# Designing a minibinder for an ArsR family protein

The target is a bacterial regulatory protein of the ArsR family, from Alphaproteobacteria.

Target sequence: MADPDTDPGQGPGGADIDDLAAVYRALGHPARLRILTELAARSQACCGEIVDVLPLAQSTVSQHLQVLKDAGLLTCDVRGRTCCYRLSETAITRAEGLSADLMQRLASSAGVGCRKGIEGKSMETSE

Starting binder sequence: SYEERRREIIEEFEDELRDQKEFFRDMVESVKEAAEEKGISEEGLEEYLELLEDANEENLKDIYEMYAKRLKEADEEAAEENN

Modelled complex:
């Protein structure tokens, strides 16, 4: 399958891979995973609250938050003059689906397509 | 002092760089174990790891850029103190 990944002239295949690559970049940093874990535990947090629990300077934390927001994994709720962040459950769910689709395509490359899952059964995964 | 601030920035950079490299190595190991459980071929695993390697290279670049900016800011602050 040819994936013209520089332009969205074909539809979802190229854009989905680009979206997933951006998510993998955002998740591929331990400080950002700690930020995401903190937000999962408390529904939302402002930048100062996140800085309090990380061994990083405020400017570094702000850069990590911007990376996560640019990847669509966070939304910012403005409360007065403060930006408080929360996870985007829609983006996380979409990233999970894209990752699962990629993994399924890679697993089926050794044989006929969805032979094992054609009736809706997926492989067990490690969590 | 300027030298202390500079040293602290460099130490934080070295720690974050080391943490990133260890994180990526551990993630590759975990991905290889998960790929075996899911029956992903060696070719499929290589394609998946290339995506993760590209992401890691971008994150390493980001770390270098973040700390270069902080060192530049520290140098500019020291220049203002001398002025």
């Amino acid at each position: 399958m040819a994936d013209p990944d520089t332009d969205p002239g074909q539809g979802p295949g190229g854009a989905d891979i680009d979206d997933l690559a951006a998510v993998y970049r955002a998740l591929g940093h331990p400080a950002r995973l700690r930020i995401l874990t903190e937000l999962a535990a408390r529904s939302q947090a402002c930048c100062g609250e996140i800085v309090d629990v990380l061994p990083l300077a405020q400017s570094t934390v702000s850069q990590h938050l911007q990376v996560l927001k640019d990847a669509g994994l966070l939304t910012c709720d403005v409360r007065g003059r403060t930006c408080c962040y929360r996870l985007s459950e829609t983006a996380i769910t979409r990233a999970e689906g894209l990752s699962a689709d990629l993994m399924q395509r890679l697993a089926s490359s050794a044989g006929v397509g969805c032979r094992k899952g054609i009736e809706g059964k997926s492989m067990e995964t490690s969590e | 002092s300027y030298e202390e601030r500079r040293r602290e920035i460099i130490e934080e950079f070295e720690d974050e760089l080391r943490d990133q490299k260890e994180f990526f190595r551990d993630m590759v190991e975990s991905v290889k174990e998960a790929a075996e459980e899911k029956g992903i071929s060696e070719e499929g695993l290589e394609e998946y790891l290339e995506l993760l390697e590209d992401a890691n290279e971008e994150n390493l670049k980001d770390i270098y850029e973040m700390y270069a900016k902080r060192l530049k800011e520290a140098d500019e602050e020291a220049a203002e103190e001398n002025n």

All structures and binding effects described here are computed predictions, not measurements.

## 1. N59L

Binder N59, in helix 2, hydrogen-bonds to target R32 and to the backbone of target R25 and G28. How does N59L compare with the starting design?

It scores far below it, and no reliable binding pose emerges. Leucine's side chain cannot form hydrogen bonds, so the replacement probably removes a polar anchor.

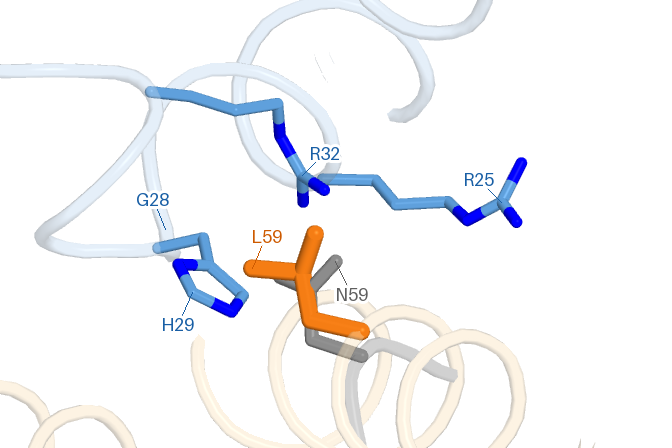
N59L is overlaid on the earlier pose near target R25, G28 and R32, with the old side chain gray, the new one orange and target residues blue. In every panel, a dashed line is a polar contact in that particular model; only those that persist from model to model count as bonds in the text.

## 2. L51Q

Binder L51, also in helix 2, only grazes target Y24 and L102. What happens with L51Q?

The predicted loss is large, and the binder cannot be placed with confidence. Such light contacts hardly explain this; leucine may help hold the binder's own helices together.

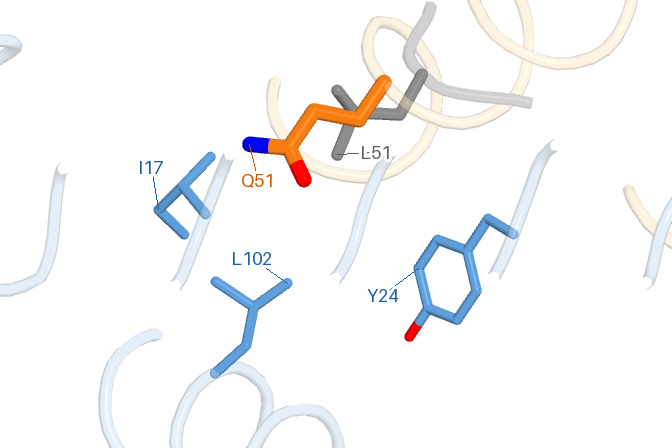
L51Q is shown with target I17, Y24 and L102.

## 3. S41A

Binder S41 sits in a loop and brushes target L106, S109 and A110. How does S41A fare?

The calculation disfavors it. Alanine makes only faint contact with target C114. The contacts offer little explanation, though the serine hydroxyl may help shape the loop.

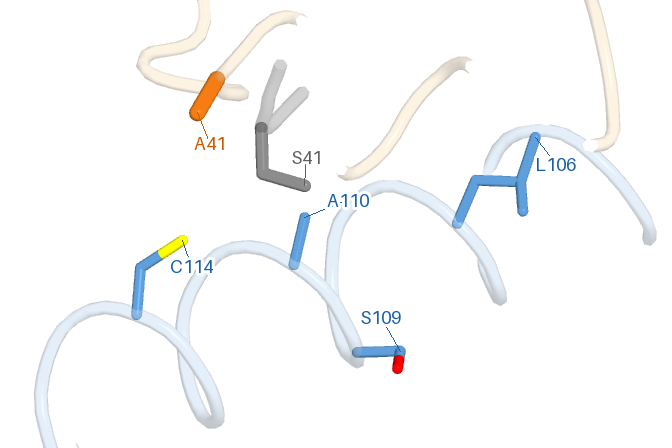
S41A appears beside target L106, S109, A110 and C114.

## 4. F23L

In helix 1, binder F23 rests against target G28, P30 and L33. What does the smaller side chain of F23L do?

This candidate scores below the starting design. Leucine keeps those neighbors and adds target H29, while binder E16, D19 and K38 pick up contacts with target L56, P30 and M103, respectively. However, E16 loses its hydrogen bonds to target H29 and H64. A broad, flat ring may cover this patch better than leucine.

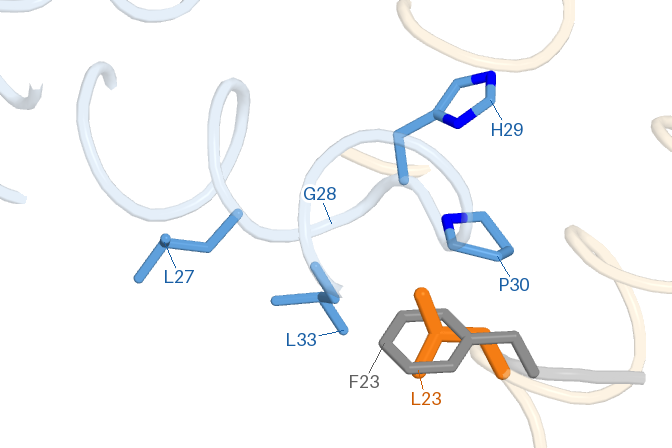
F23L is shown with target G28, H29, P30 and L33.

## 5. Q20L

Binder Q20, in helix 1, lies against target H29 and hydrogen-bonds to the backbone of target G28. Where does Q20L leave the design?

It brings a large predicted gain and becomes the running best. Leucine keeps the H29 contact without the hydrogen bond, and binder M66 trades contact with target H64 for T60. A nonpolar side chain probably suits the histidine ring well, and it avoids the cost of stripping water from an amide.

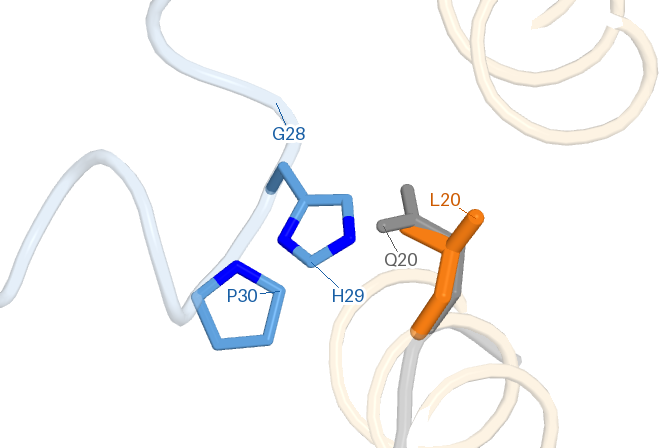
Q20L sits near target G28, H29 and P30.

## 6. E12Y

In the running best, which now carries Q20L, helix 1 residue E12 contacts target L56 and hydrogen-bonds to the backbone of target A57. How does E12Y compare?

The calculation strongly disfavors it. Tyrosine loses both interactions and merely skims target P55. This target loop seems to suit a flexible hydrogen-bond acceptor better than a bulky ring.

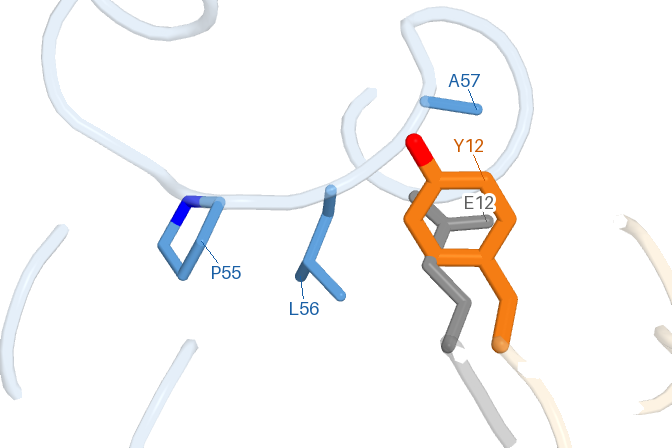
E12Y is shown beside target P55, L56 and A57.

## 7. I40K

Binder I40 reaches from the loop to target L106 and A107. What follows from I40K?

The candidate scores far below the running best. Lysine finds no lasting contact with the target, probably because its charged tip prefers water to this nonpolar surface.

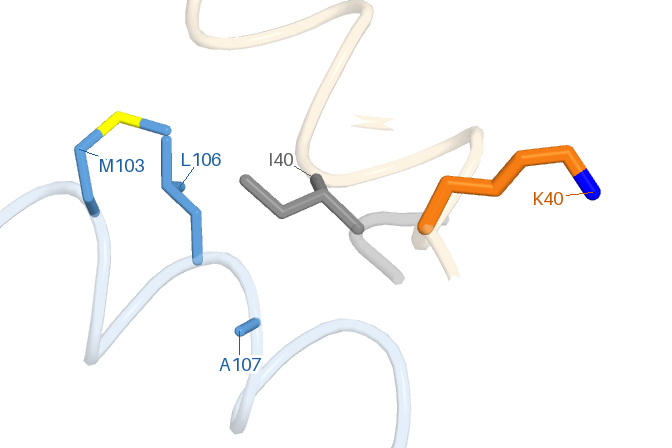
I40K appears with target M103, L106 and A107.

## 8. E36D

Binder E36, in helix 1, has no persistent contact with the target. What is the effect of shortening it with E36D?

The prediction is essentially unchanged, and the replacement is not carried forward. Aspartate also stays clear of the target, so keeping the charge while trimming the side chain seems to matter little here.

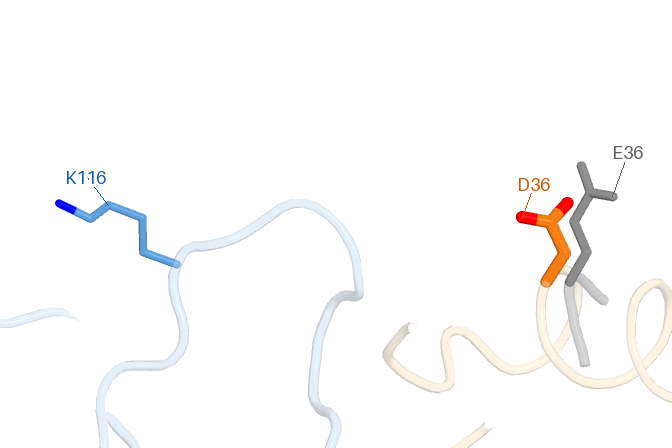
E36D is shown with target K116.

## 9. Y48H

Binder Y48, in helix 2, hydrogen-bonds to target Y24 and nestles among Y24, L102, M103 and L106. How does Y48H perform?

The result is a predicted loss. Histidine retains the hydrogen bond and the contacts with Y24 and L106, but no longer reaches L102 or M103. The smaller, more polar ring likely fills this hydrophobic site less well.

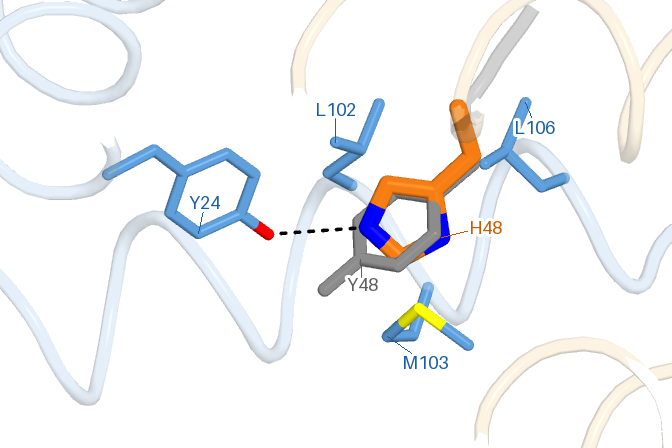
Y48H lies among target Y24, L102, M103 and L106.

## 10. L20F

Binder L20 leans on target H29. What happens when L20F puts an aromatic ring there?

It scores below the running best. Phenylalanine still touches H29, but binder E12 loses its hydrogen bond to the backbone of target A57. The extra bulk may nudge helix 1 out of position.

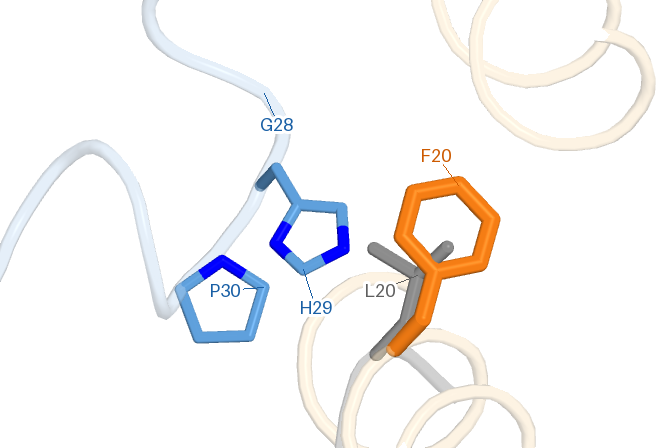
L20F is shown near target G28, H29 and P30.

## 11. F23L

With L20 in place, binder F23 contacts target G28, H29, P30 and L33. How does F23L fare in this setting?

Once again the calculation disfavors it. Leucine keeps the same neighbors, and binder E16, D19 and K38 gain the same contacts as before. This time E16 keeps its hydrogen bonds, so their loss cannot explain both results. A poorer fit of leucine itself is the likelier cause.

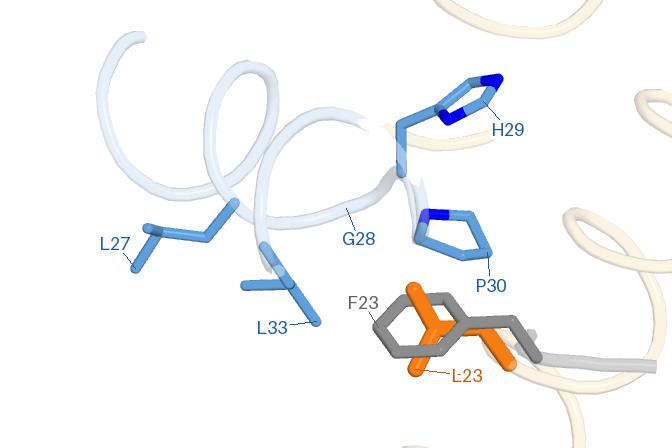
F23L appears beside target G28, H29, P30 and L33.

## 12. L20S

Binder L20 meets target H29 with a branched, nonpolar side chain. What does L20S do?

A large predicted loss follows, with no dependable pose for the complex. Serine is probably too short and polar to cover H29. Of the residues tried here, leucine seems to balance size and hydrophobicity best.

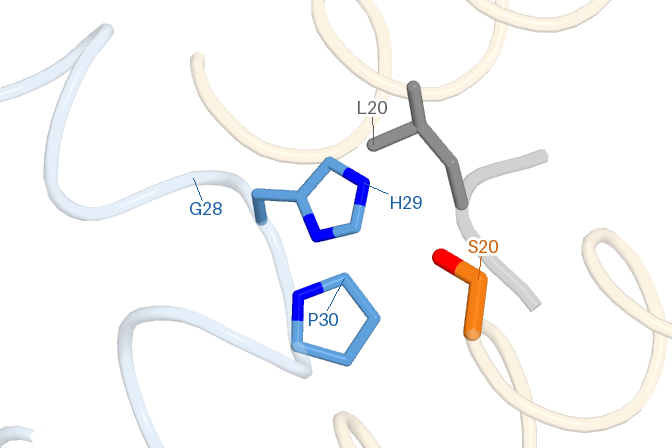
L20S is shown with target G28, H29 and P30.

## 13. A55P

Binder A55, in helix 2, sits against target Y24 and R25. How does the design respond to A55P?

It scores far below the running best, and its placement on the target becomes uncertain. Proline lacks the backbone NH needed for helical hydrogen bonding, so it probably distorts the helix that also carries binder Y48 and N59.

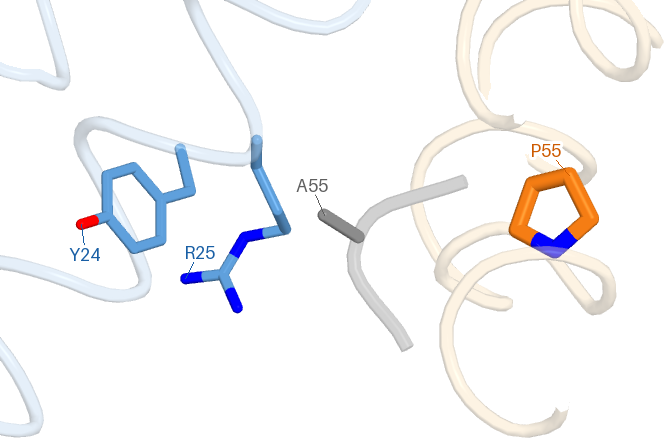
A55P is overlaid on the earlier pose beside target Y24 and R25.

## 14. F23I

The ring of binder F23 spans target G28, H29, P30 and L33. What comes of F23I?

This replacement is strongly disfavored by the calculation. Isoleucine reaches only P30 and L33, and new contacts of binder E16 with target L56 and binder K38 with target M103 do not compensate. Branched close to the backbone, isoleucine probably covers the patch even less well than leucine.

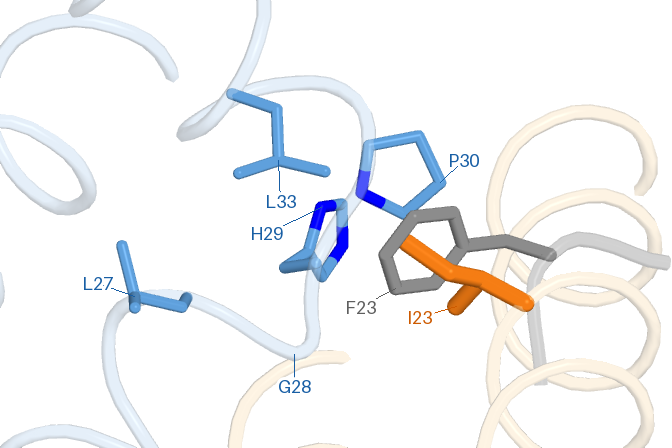
F23I is shown with target G28, H29, P30 and L33.

## 15. L52Q

Binder L52, in helix 2, rests on target Y24. What difference does L52Q make?

The candidate scores about level with the running best and is not kept. Glutamine maintains the Y24 contact, perhaps using its methylene groups while its amide stays exposed to water.

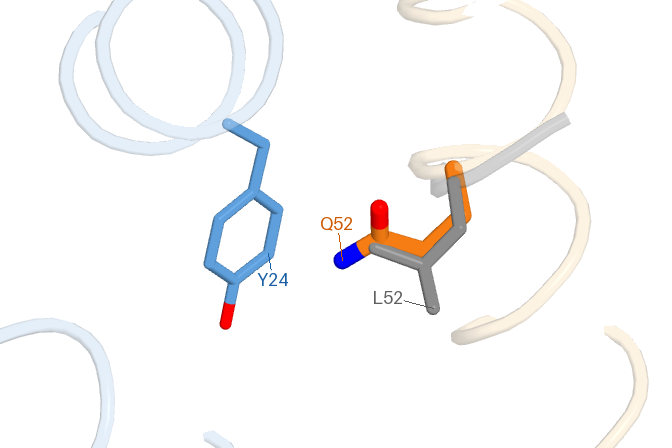
L52Q appears next to target Y24.

## 16. E16N

Binder E16, in helix 1, lies against target H29 and hydrogen-bonds to both H29 and H64. How does E16N compare?

The predicted loss is large. Asparagine gives up these interactions and only brushes target L56, while binder M66 loses contact with target T60. Bridging the histidines likely takes glutamate's length, its charge or both.

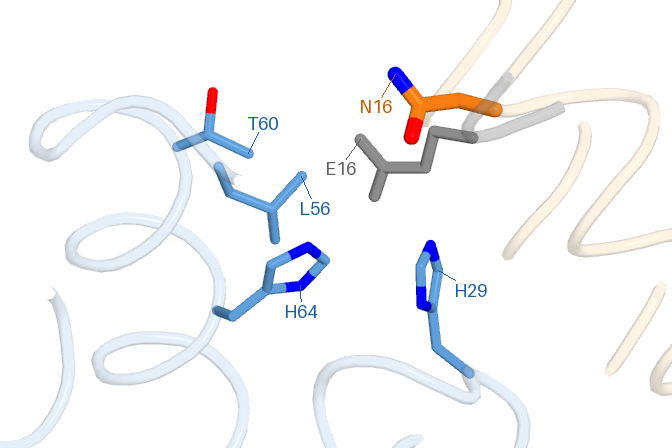
E16N is shown with target H29, L56, T60 and H64.

## 17. A55F

Binder A55 presents just a methyl group to target Y24 and R25. What happens with the larger A55F?

It scores far below the running best. Phenylalanine keeps those contacts and adds target A21, but binder L51 and L52 both lose contact with Y24. The ring probably wedges helix 2 away from the target.

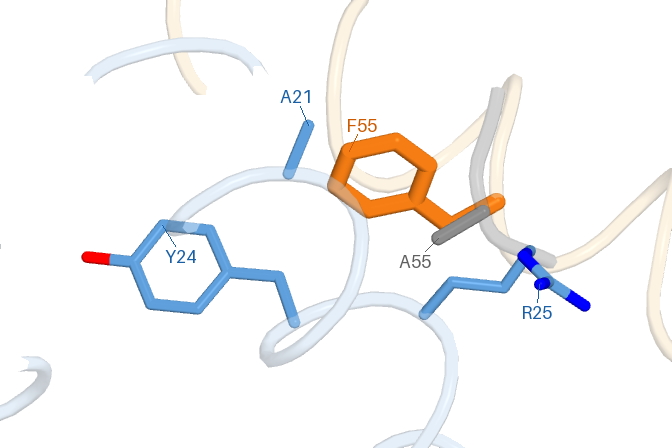
A55F sits near target A21, Y24 and R25.

## 18. M66H

Binder M66, in helix 2, touches target T60 and Q63. How does M66H fare?

The calculation favors it, and it becomes the running best. Histidine keeps both contacts, adds target S59 and hydrogen-bonds to T60, although binder L51 loses contact with target Y24. A ring that can hydrogen-bond probably suits this polar patch better than methionine does.

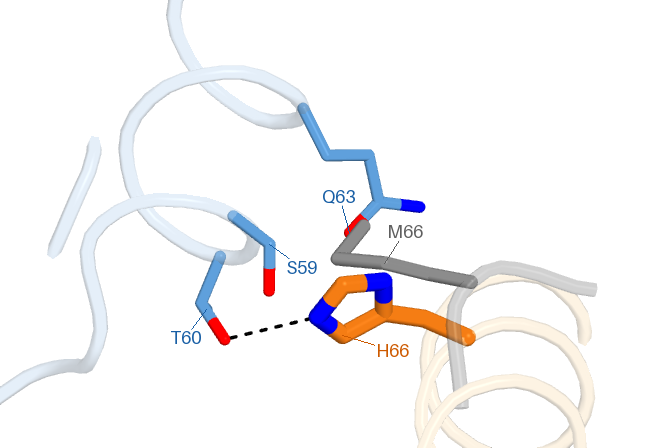
M66H is shown with target S59, T60 and Q63.

## The final design

The best design overall carries Q20L+M66H. It scores far above the starting design, and its interface is predicted with confidence.

Final binder sequence: SYEERRREIIEEFEDELRDLKEFFRDMVESVKEAAEEKGISEEGLEEYLELLEDANEENLKDIYEHYAKRLKEADEEAAEENN

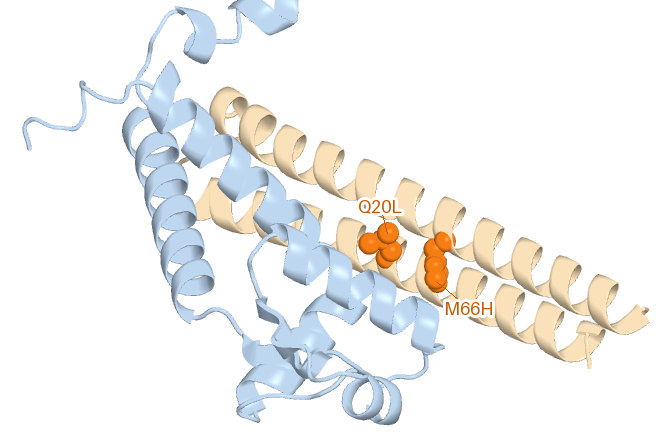
The final complex has the target in pale blue, the binder in pale orange and the side chains that differ from the start as orange spheres.

## What this target wants from a binder

Around target G28, H29, P30 and L33, the predictions favor nonpolar side chains of the right shape: leucine at binder position 20 and phenylalanine at 23. Against target Y24, L102, M103 and L106, they favor the large ring of binder Y48, with hydrophobic I40 alongside. Binder position 55 does best with a small, helix-friendly alanine.

The favored polar residues have specific partners. Binder E12 bonds to target T60 and the A57 backbone, E16 to target H29 and H64, N59 to target R32 and the R25 and G28 backbone, and H66 to target T60. Binder E58 and R70 also contact the target, at R25 and T60 respectively, but no candidate tests them.

The predictions argue against removing the hydrogen-bonding groups at binder positions 12 and 59, shortening and neutralizing E16, giving up the ring at 23, placing lysine at 40, or putting proline or bulk at 55. They also favor keeping L51 and S41 despite their light contacts, while E36D and L52Q appear to be tolerated.